Side-chain substitutions in a minibinder against a collagen alpha-3(V) chain-like protein

The target was a collagen alpha-3(V) chain-like protein from Acanthomorphata, possibly a single domain of it.

Target sequence: MDPNQGCPCDAVRVFCNFTAGGTTCIDPRQTRIKIRREPDVKKSEFWFTEQNGGNKFEYAGVDVVQLRFLRLHSRTSFQHISLSCAANQSRAAAAESFSEIIRLMGDSGKEIDSHLITESRKGCEVDVVVRVRGSTELHRGDMEFLPVRDLGVETSSVSHLASEVAVVLGPLCFL

Starting minibinder sequence: GPDEYYAILSRKGNVLTVVAEPADGKDREVVLVLRRDRSGRYTATASTKDRRLIRNLIRLAFQFAPALPN

This is the structural model for those sequences.
Amino acid sequence: MDPNQGCPCDAVRVFCNFTAGGTTCIDPRQTRIKIRREPDVKKSEFWFTEQNGGNKFEYAGVDVVQLRFLRLHSRTSFQHISLSCAANQSRAAAAESFSEIIRLMGDSGKEIDSHLITESRKGCEVDVVVRVRGSTELHRGDMEFLPVRDLGVETSSVSHLASEVAVVLGPLCFL
Amino acid sequence: GPDEYYAILSRKGNVLTVVAEPADGKDREVVLVLRRDRSGRYTATASTKDRRLIRNLIRLAFQFAPALPN
């Protein structure tokens, strides 16, 4: 611990939009994410943490315990992730489902189930939203899926994919 | 927009504090302080008279209270 600073993380910094029913968001520390596909390696999955020294995505100003409390006390949590063909080179890859190319790992280390992912396409732009409901008897396990902690590229189902896949990681938001 | 803020939330003992700055930067920041008494009731003091904003900041404070360090 720095002796000049007691604990600079004692406060939580958030963005709020009170017009939309009180949406509150926390930014990831890094918004532009790149994963290199290594053509000489005999594997079909390439993960950000494998190429980033084992470090997962971090969210500024909050720790794991604080995030758990926020998810627990929110009706809904959601996070946007986007791709564009300018970042990915291949029109064939842009035409395929997000879930066939991109794998997402959640807060608990479990892969995010595709039924929690809503995909929308506009040309070769792909935007996805991962959405989980707050703690109830019906959705008790869903809290473990946000925030997104890792992203992987799956190559076994595509013929062409850029050697570098770039995505924009959106903020973790609560309603 | 006019309802967008960057907010810093903290807790010390029985006091919750919200410091909210309009995202467009055109107005002064607003400070809301909530103090809890021994019965568990809160009283609010705010640096604004905007009742809608006060209500929203109170809701925000309680949304994040479980996540704030003591």

All structures and effects on binding described here were computed, and none was measured.

The first trial introduced Y6R and S10T into the binder, and predicted affinity fell sharply. Both positions lay in the binder's first strand, where Y6 had rested against target R13 and F15, and S10 against target A11. The variant could not be placed reliably on the target. Arginine would replace an aromatic contact with a positive charge beside target R13, a plausible source of repulsion.

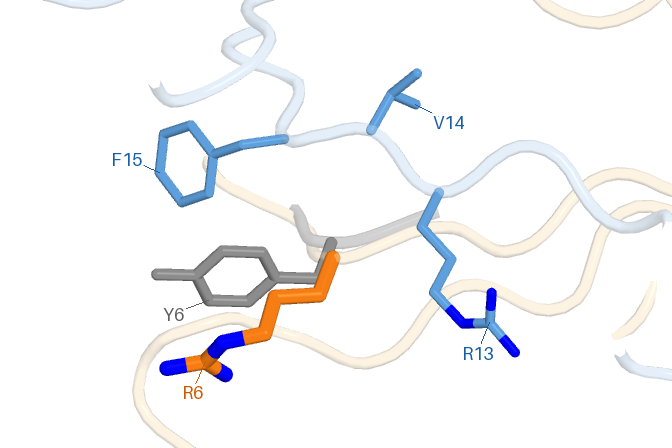
Y6R is shown beside target R13, V14 and F15, with the old side chain in gray, the new one in orange and target residues in blue. Only one of the repeated predictions is pictured each time, with dashes for its possible hydrogen bonds; a bond that most other predictions lack is treated as absent in the text.

Trial 2 combined S10T with L60A, and predicted affinity rose. Binder T10 kept the contact with target A11. In the binder's helix, L60 had pressed against target C16 and T24, which alanine only grazed. Binder F64, a turn away, left target V12 and reached I26 and F174, so the smaller neighbour may have let its ring settle differently. Both substitutions entered the baseline, and the tolerance of threonine here pointed to Y6R as the likelier problem in trial 1.

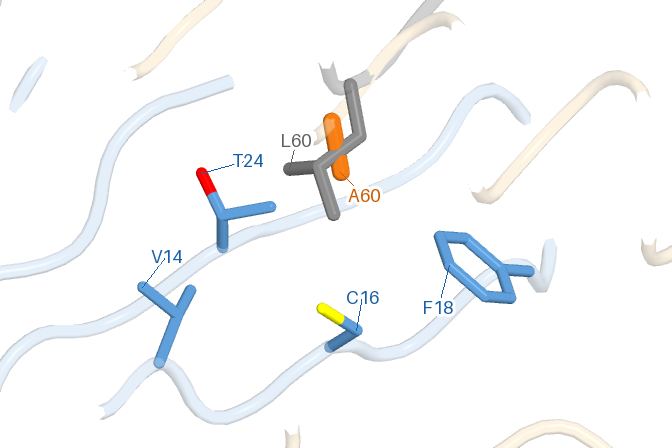
L60A is shown with target V14, C16, F18 and T24.

With D3N and I8D in trial 3, predicted affinity was much lower. In the binder's N-terminal loop, N3 kept the backbone hydrogen bond to target F18 but lost the hydrogen bond that D3 had made to T19. On the strand, I8 had only brushed target A11, V12 and R13, whereas D8 formed a salt bridge with R13, as did binder E21. These new charge pairs left the loss poorly explained, although aspartate's low preference for strands may have contributed.

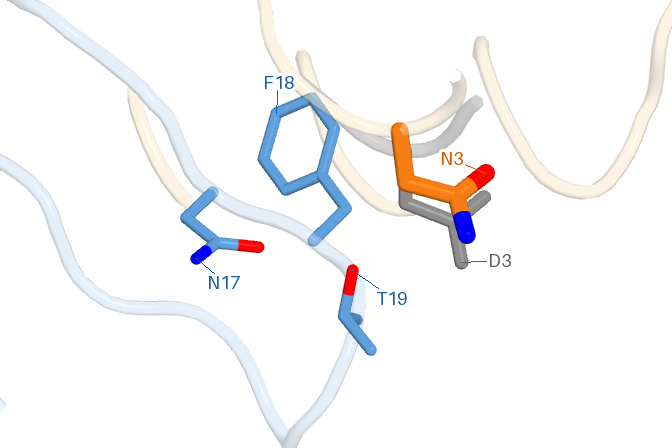
D3N is shown with target N17, F18 and T19.

Trial 4 tested I8A and F64Y, and the modelled interface deteriorated severely. Binder I8 had made little contact, but F64 had sat among target V14, T24, I26, L70 and F174. No dependable complex emerged. A tyrosine hydroxyl could be costly to bury in such a largely nonpolar pocket.

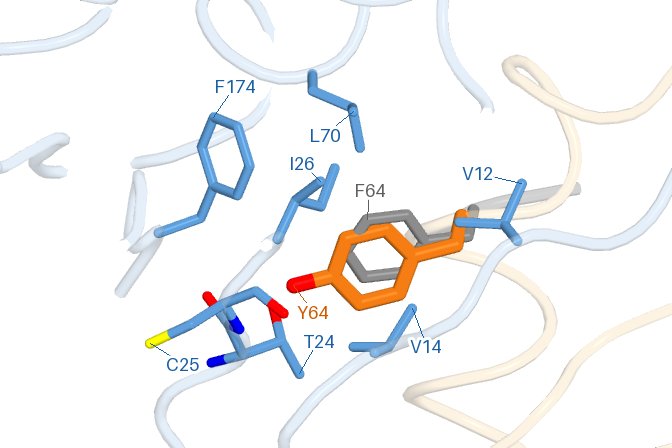
F64Y, with the variant laid onto the baseline pose, is shown among target V12, V14, T24, C25, I26, L70 and F174.

Pairing F64Y with A23G in trial 5 lowered predicted affinity greatly. Binder A23, in a loop, had scarcely reached target F15, and the variant's position was again uncertain. Two losses with different, peripheral partners made the tyrosine the main suspect, although it was never tested alone.

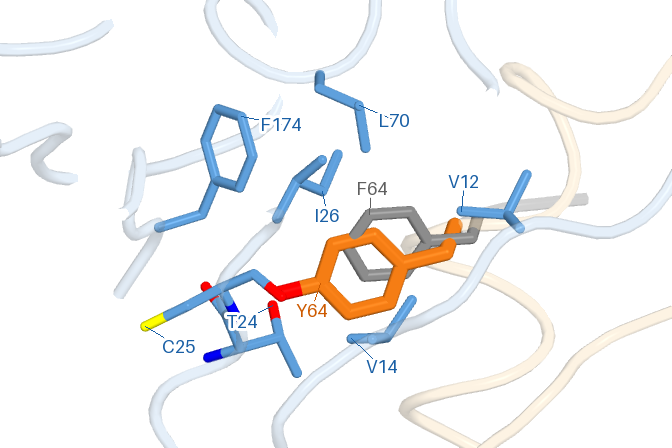
F64Y in this variant, overlaid on the baseline pose, is shown with target V12, V14, T24, C25, I26, L70 and F174.

In trial 6, L9G and P69M brought a large decrease in predicted affinity. Binder L9 had made a backbone hydrogen bond to target V12 and a side-chain contact with V14, while P69, in the C-terminal loop, had touched target D10. No binding arrangement was well supported. Glycine removes the hydrophobic side chain and adds flexibility, which may have loosened the strand pairing.

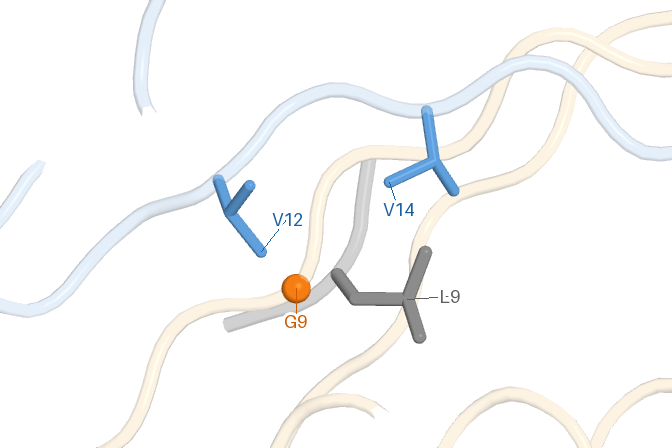
L9G is shown with target V12 and V14.

Predicted affinity dropped steeply with L53I and P66T in trial 7. On the binder's helix, L53 had leaned on target F18 and P66 on target F69. The variant had no convincing placement. Both new residues branch at the beta carbon, which could have altered the helix or its fit against these rings.

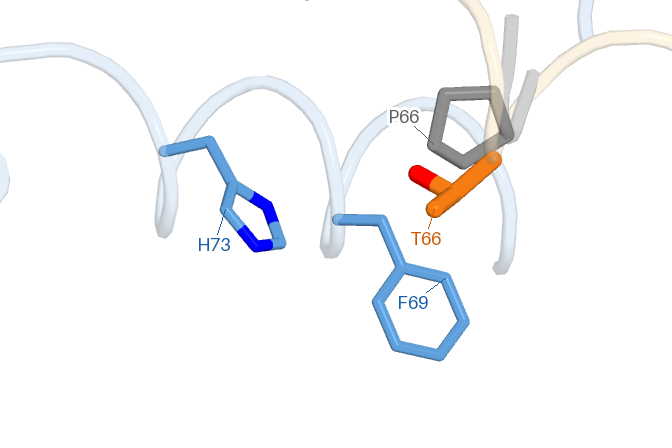
P66T is shown with target F69 and H73.

Trial 8 introduced A7R and P69V, and predicted affinity was far lower. Binder A7 had been hydrogen-bonded through its backbone to target V14, and P69 had met target D10. The complex was left unresolved. A long, charged side chain may not fit in the middle of the paired strand, though the proline's removal could also have mattered.

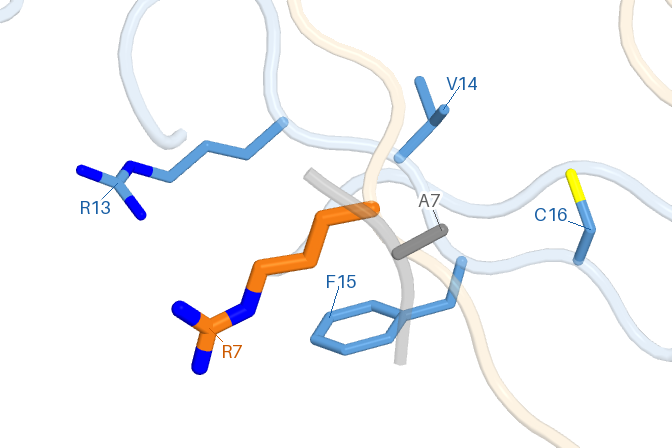
A7R is shown with target R13, V14, F15 and C16.

The substitutions I8R and A67S in trial 9 decreased predicted affinity markedly. Binder I8 had lain near target R13, while A67, at the helix end, had contacted target Q66 and L70 and made a backbone hydrogen bond to Q66. Without a trustworthy structure, repulsion from R13 and a polar hydroxyl beside L70 both remained possible causes.

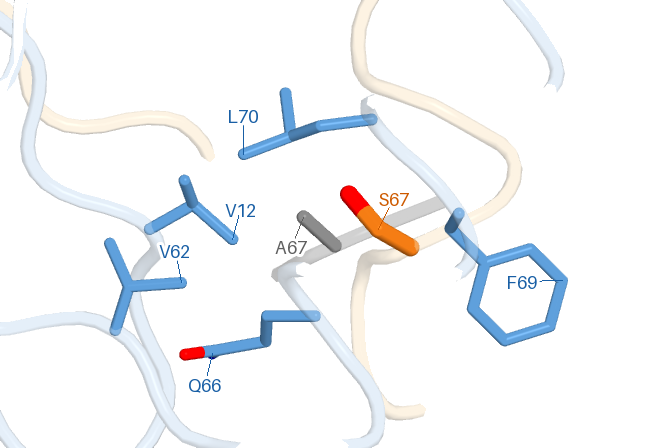
A67S is shown with target V12, V62, Q66, F69 and L70.

Trial 10 made E4N and F64M, and the modelled interface deteriorated substantially. Binder N4 met target F15 and N17, just as E4 had. M64 retained target V14, T24 and L70 but no longer reached I26 or F174, and binder L9 lost contact with V14. Binder D3 gained a contact with target T19, and A60 with F18, without making up the difference. Flexible methionine seemed to fill the pocket less completely than the ring.

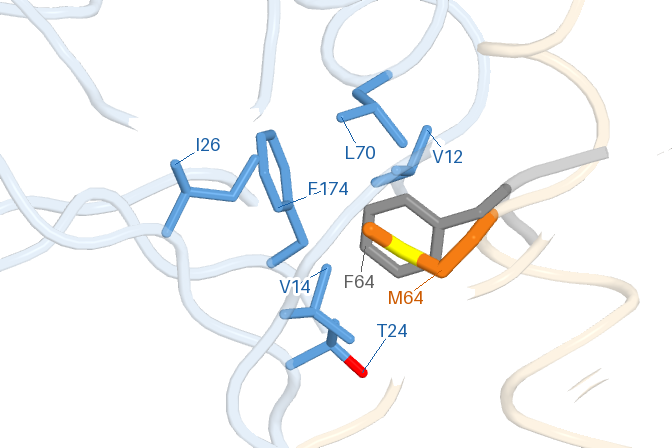
F64M is shown with target V12, V14, T24, I26, L70 and F174.

When E4R and T10A were introduced in trial 11, predicted affinity fell a long way. Near the ends of the binder strand, E4 had lain against target F15 and N17, and T10 against A11. The variant's placement was unreliable. Charge reversal or the loss of a strand-favouring threonine might have been responsible, but the old contacts could not distinguish them.

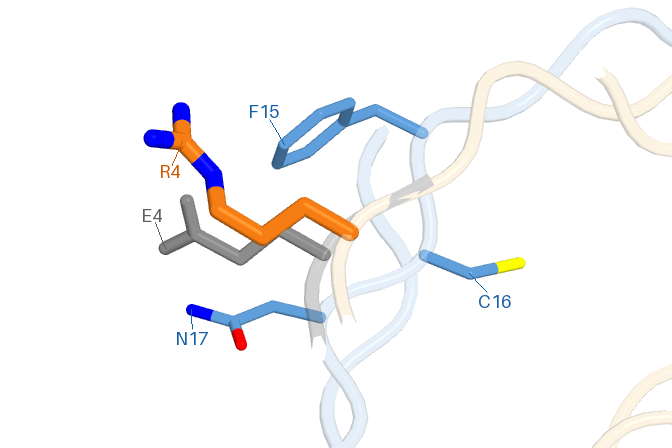
E4R is shown with target F15, C16 and N17.

For D3L and Y5Q in trial 12, predicted affinity was considerably lower. Binder D3 and Y5 had both touched target F18, with backbone hydrogen bonds to F18 and C16 respectively, and D3 had also bonded to T19. No credible complex was obtained. Leucine lacks a polar side chain and glutamine a ring, so the grip around F18 probably suffered.

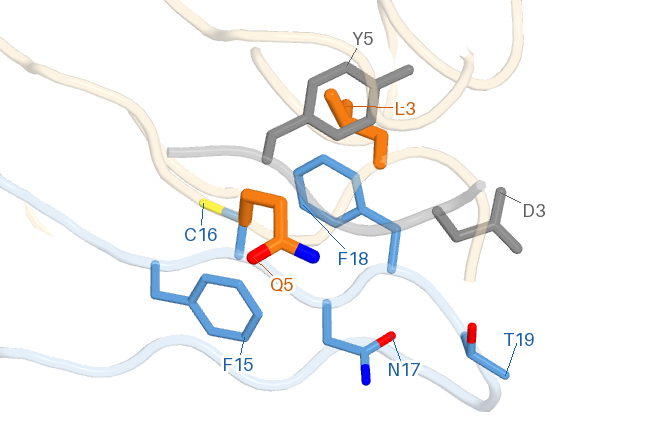
D3L and Y5Q, superimposed on the baseline pose, are shown with target F15, C16, N17, F18 and T19.

Trial 13 combined Y6I with A7W, and predicted affinity decreased sharply. Binder Y6 had rested on target F15, next to the backbone bond between A7 and target V14. The binding mode became uncertain. Along with the lost aromatic contact, crowding by tryptophan was plausible, consistent with the earlier result for bulky arginine at position 7.

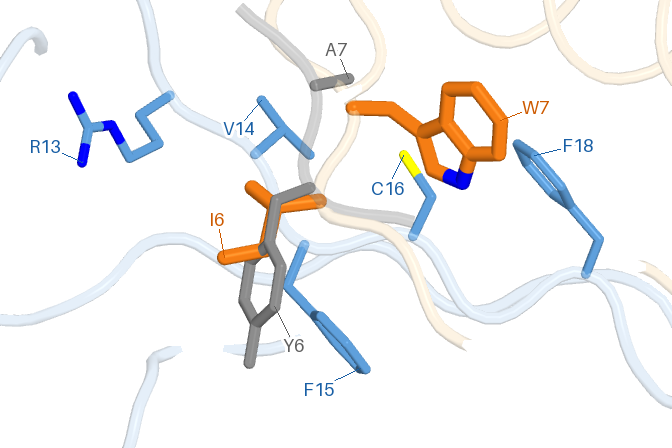
A7W and Y6I, laid onto the baseline pose, are shown with target R13, V14, F15, C16 and F18.

A large fall in predicted affinity followed N56D and L68R in trial 14. N56, on the binder's helix, had adjoined target F18, and L68, in the following loop, had covered target A11 and V12. The variant found no well-defined position. Each substitution put a charge against nonpolar surface, where shedding water would probably be unfavourable.

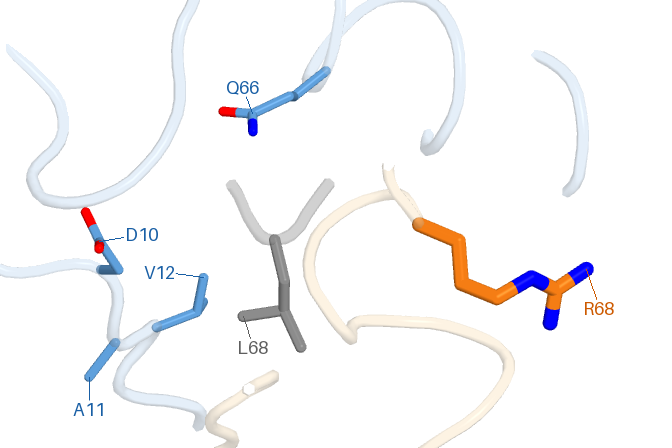
L68R, overlaid on the baseline pose, is shown with target D10, A11, V12 and Q66.

Trial 15 paired D3N with A67I, and predicted affinity increased. Binder I67 preserved alanine's interactions with target Q66 and L70 and extended to F69, suggesting that this part of the target helix had room for a larger hydrophobic group. Binder N3 stayed bonded to the backbone of target F18 and in contact with that residue, but lost the hydrogen bond to T19. Both substitutions joined the baseline, with their separate contributions unknown. Since D3N was tolerated here, I8D became the likelier cause of the loss in trial 3.

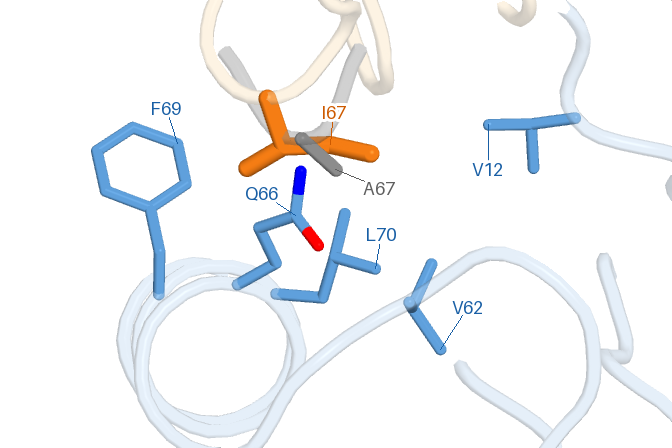
A67I is shown with target V12, V62, Q66, F69 and L70.

With L9F and F64I in trial 16, predicted affinity was lower. Binder F9 kept leucine's interactions with target V12 and V14 and added C16. I64, however, touched only target V12 and V14, giving up T24, I26, L70 and F174. The ring added on the strand apparently did not compensate for the one removed from the helix.

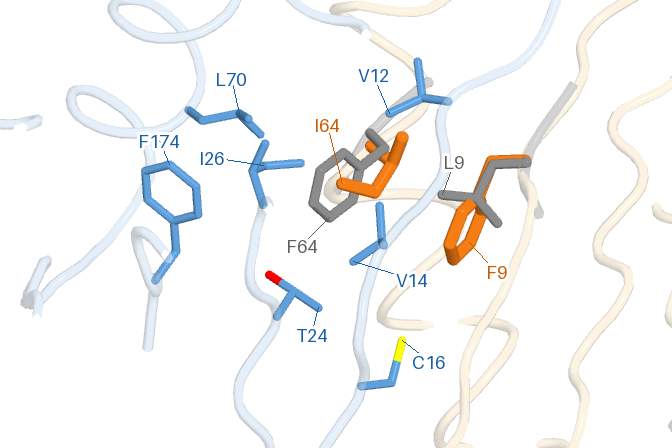
F64I and L9F are shown with target V12, V14, C16, T24, I26, L70 and F174.

In trial 17, E4Q and F64V caused the modelled interface to deteriorate. Binder Q4 maintained the contacts with target F15 and N17, but V64 reached only target V12. Binder Q63 also lost target T24, and N3 exchanged its contact with target F18 for one with T19. Valine was probably too short to occupy the pocket.

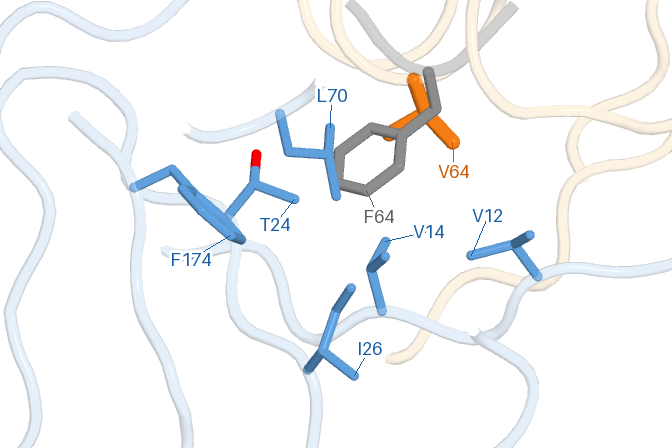
F64V is shown with target V12, V14, T24, I26, L70 and F174.

The best design overall came from trial 15 and carried D3N, S10T, L60A and A67I. Its predicted affinity was much higher than that of the starting design, and its interface was modelled with confidence.

Final sequence: GPNEYYAILTRKGNVLTVVAEPADGKDREVVLVLRRDRSGRYTATASTKDRRLIRNLIRAAFQFAPILPN

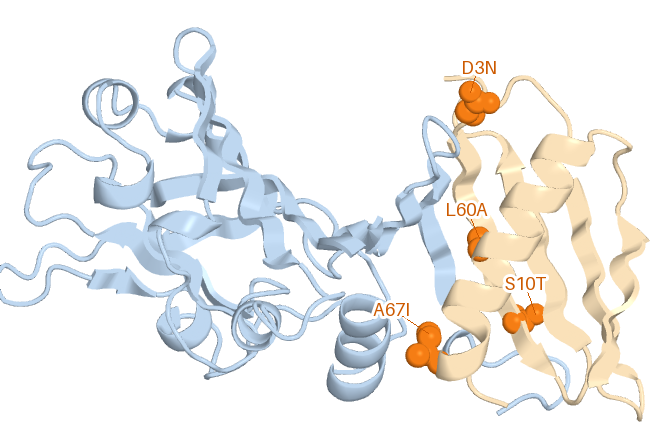
The whole final complex is shown with the target in pale blue, the binder in pale orange and the side chains that differ from the start as orange spheres.

Because substitutions were always paired, preferences at single positions remained inferences. The predictions favoured a binder whose positions 3, 5, 7 and 9 formed backbone hydrogen bonds with target F18, C16, V14 and V12. Along this stretch they favoured aromatic residues at 5 and 6, a small side chain at 7, nonpolar ones at 8 and 9, and threonine at 10. Binder N3, Y5, L53, N56 and L57 together surrounded target F18.

On the helix, the predictions favoured phenylalanine at 64 to fill the pocket of target V14, T24, I26, L70 and F174, with a small neighbour at 60. They also favoured isoleucine at 67 against target F69 and L70, with binder P66, L68 and P69 retained. The changes to avoid were any tested replacement of F64, bulk at 7, glycine at 9, arginine near target R13, aspartate at 8, and charges against the nonpolar surfaces of target F18 and V12.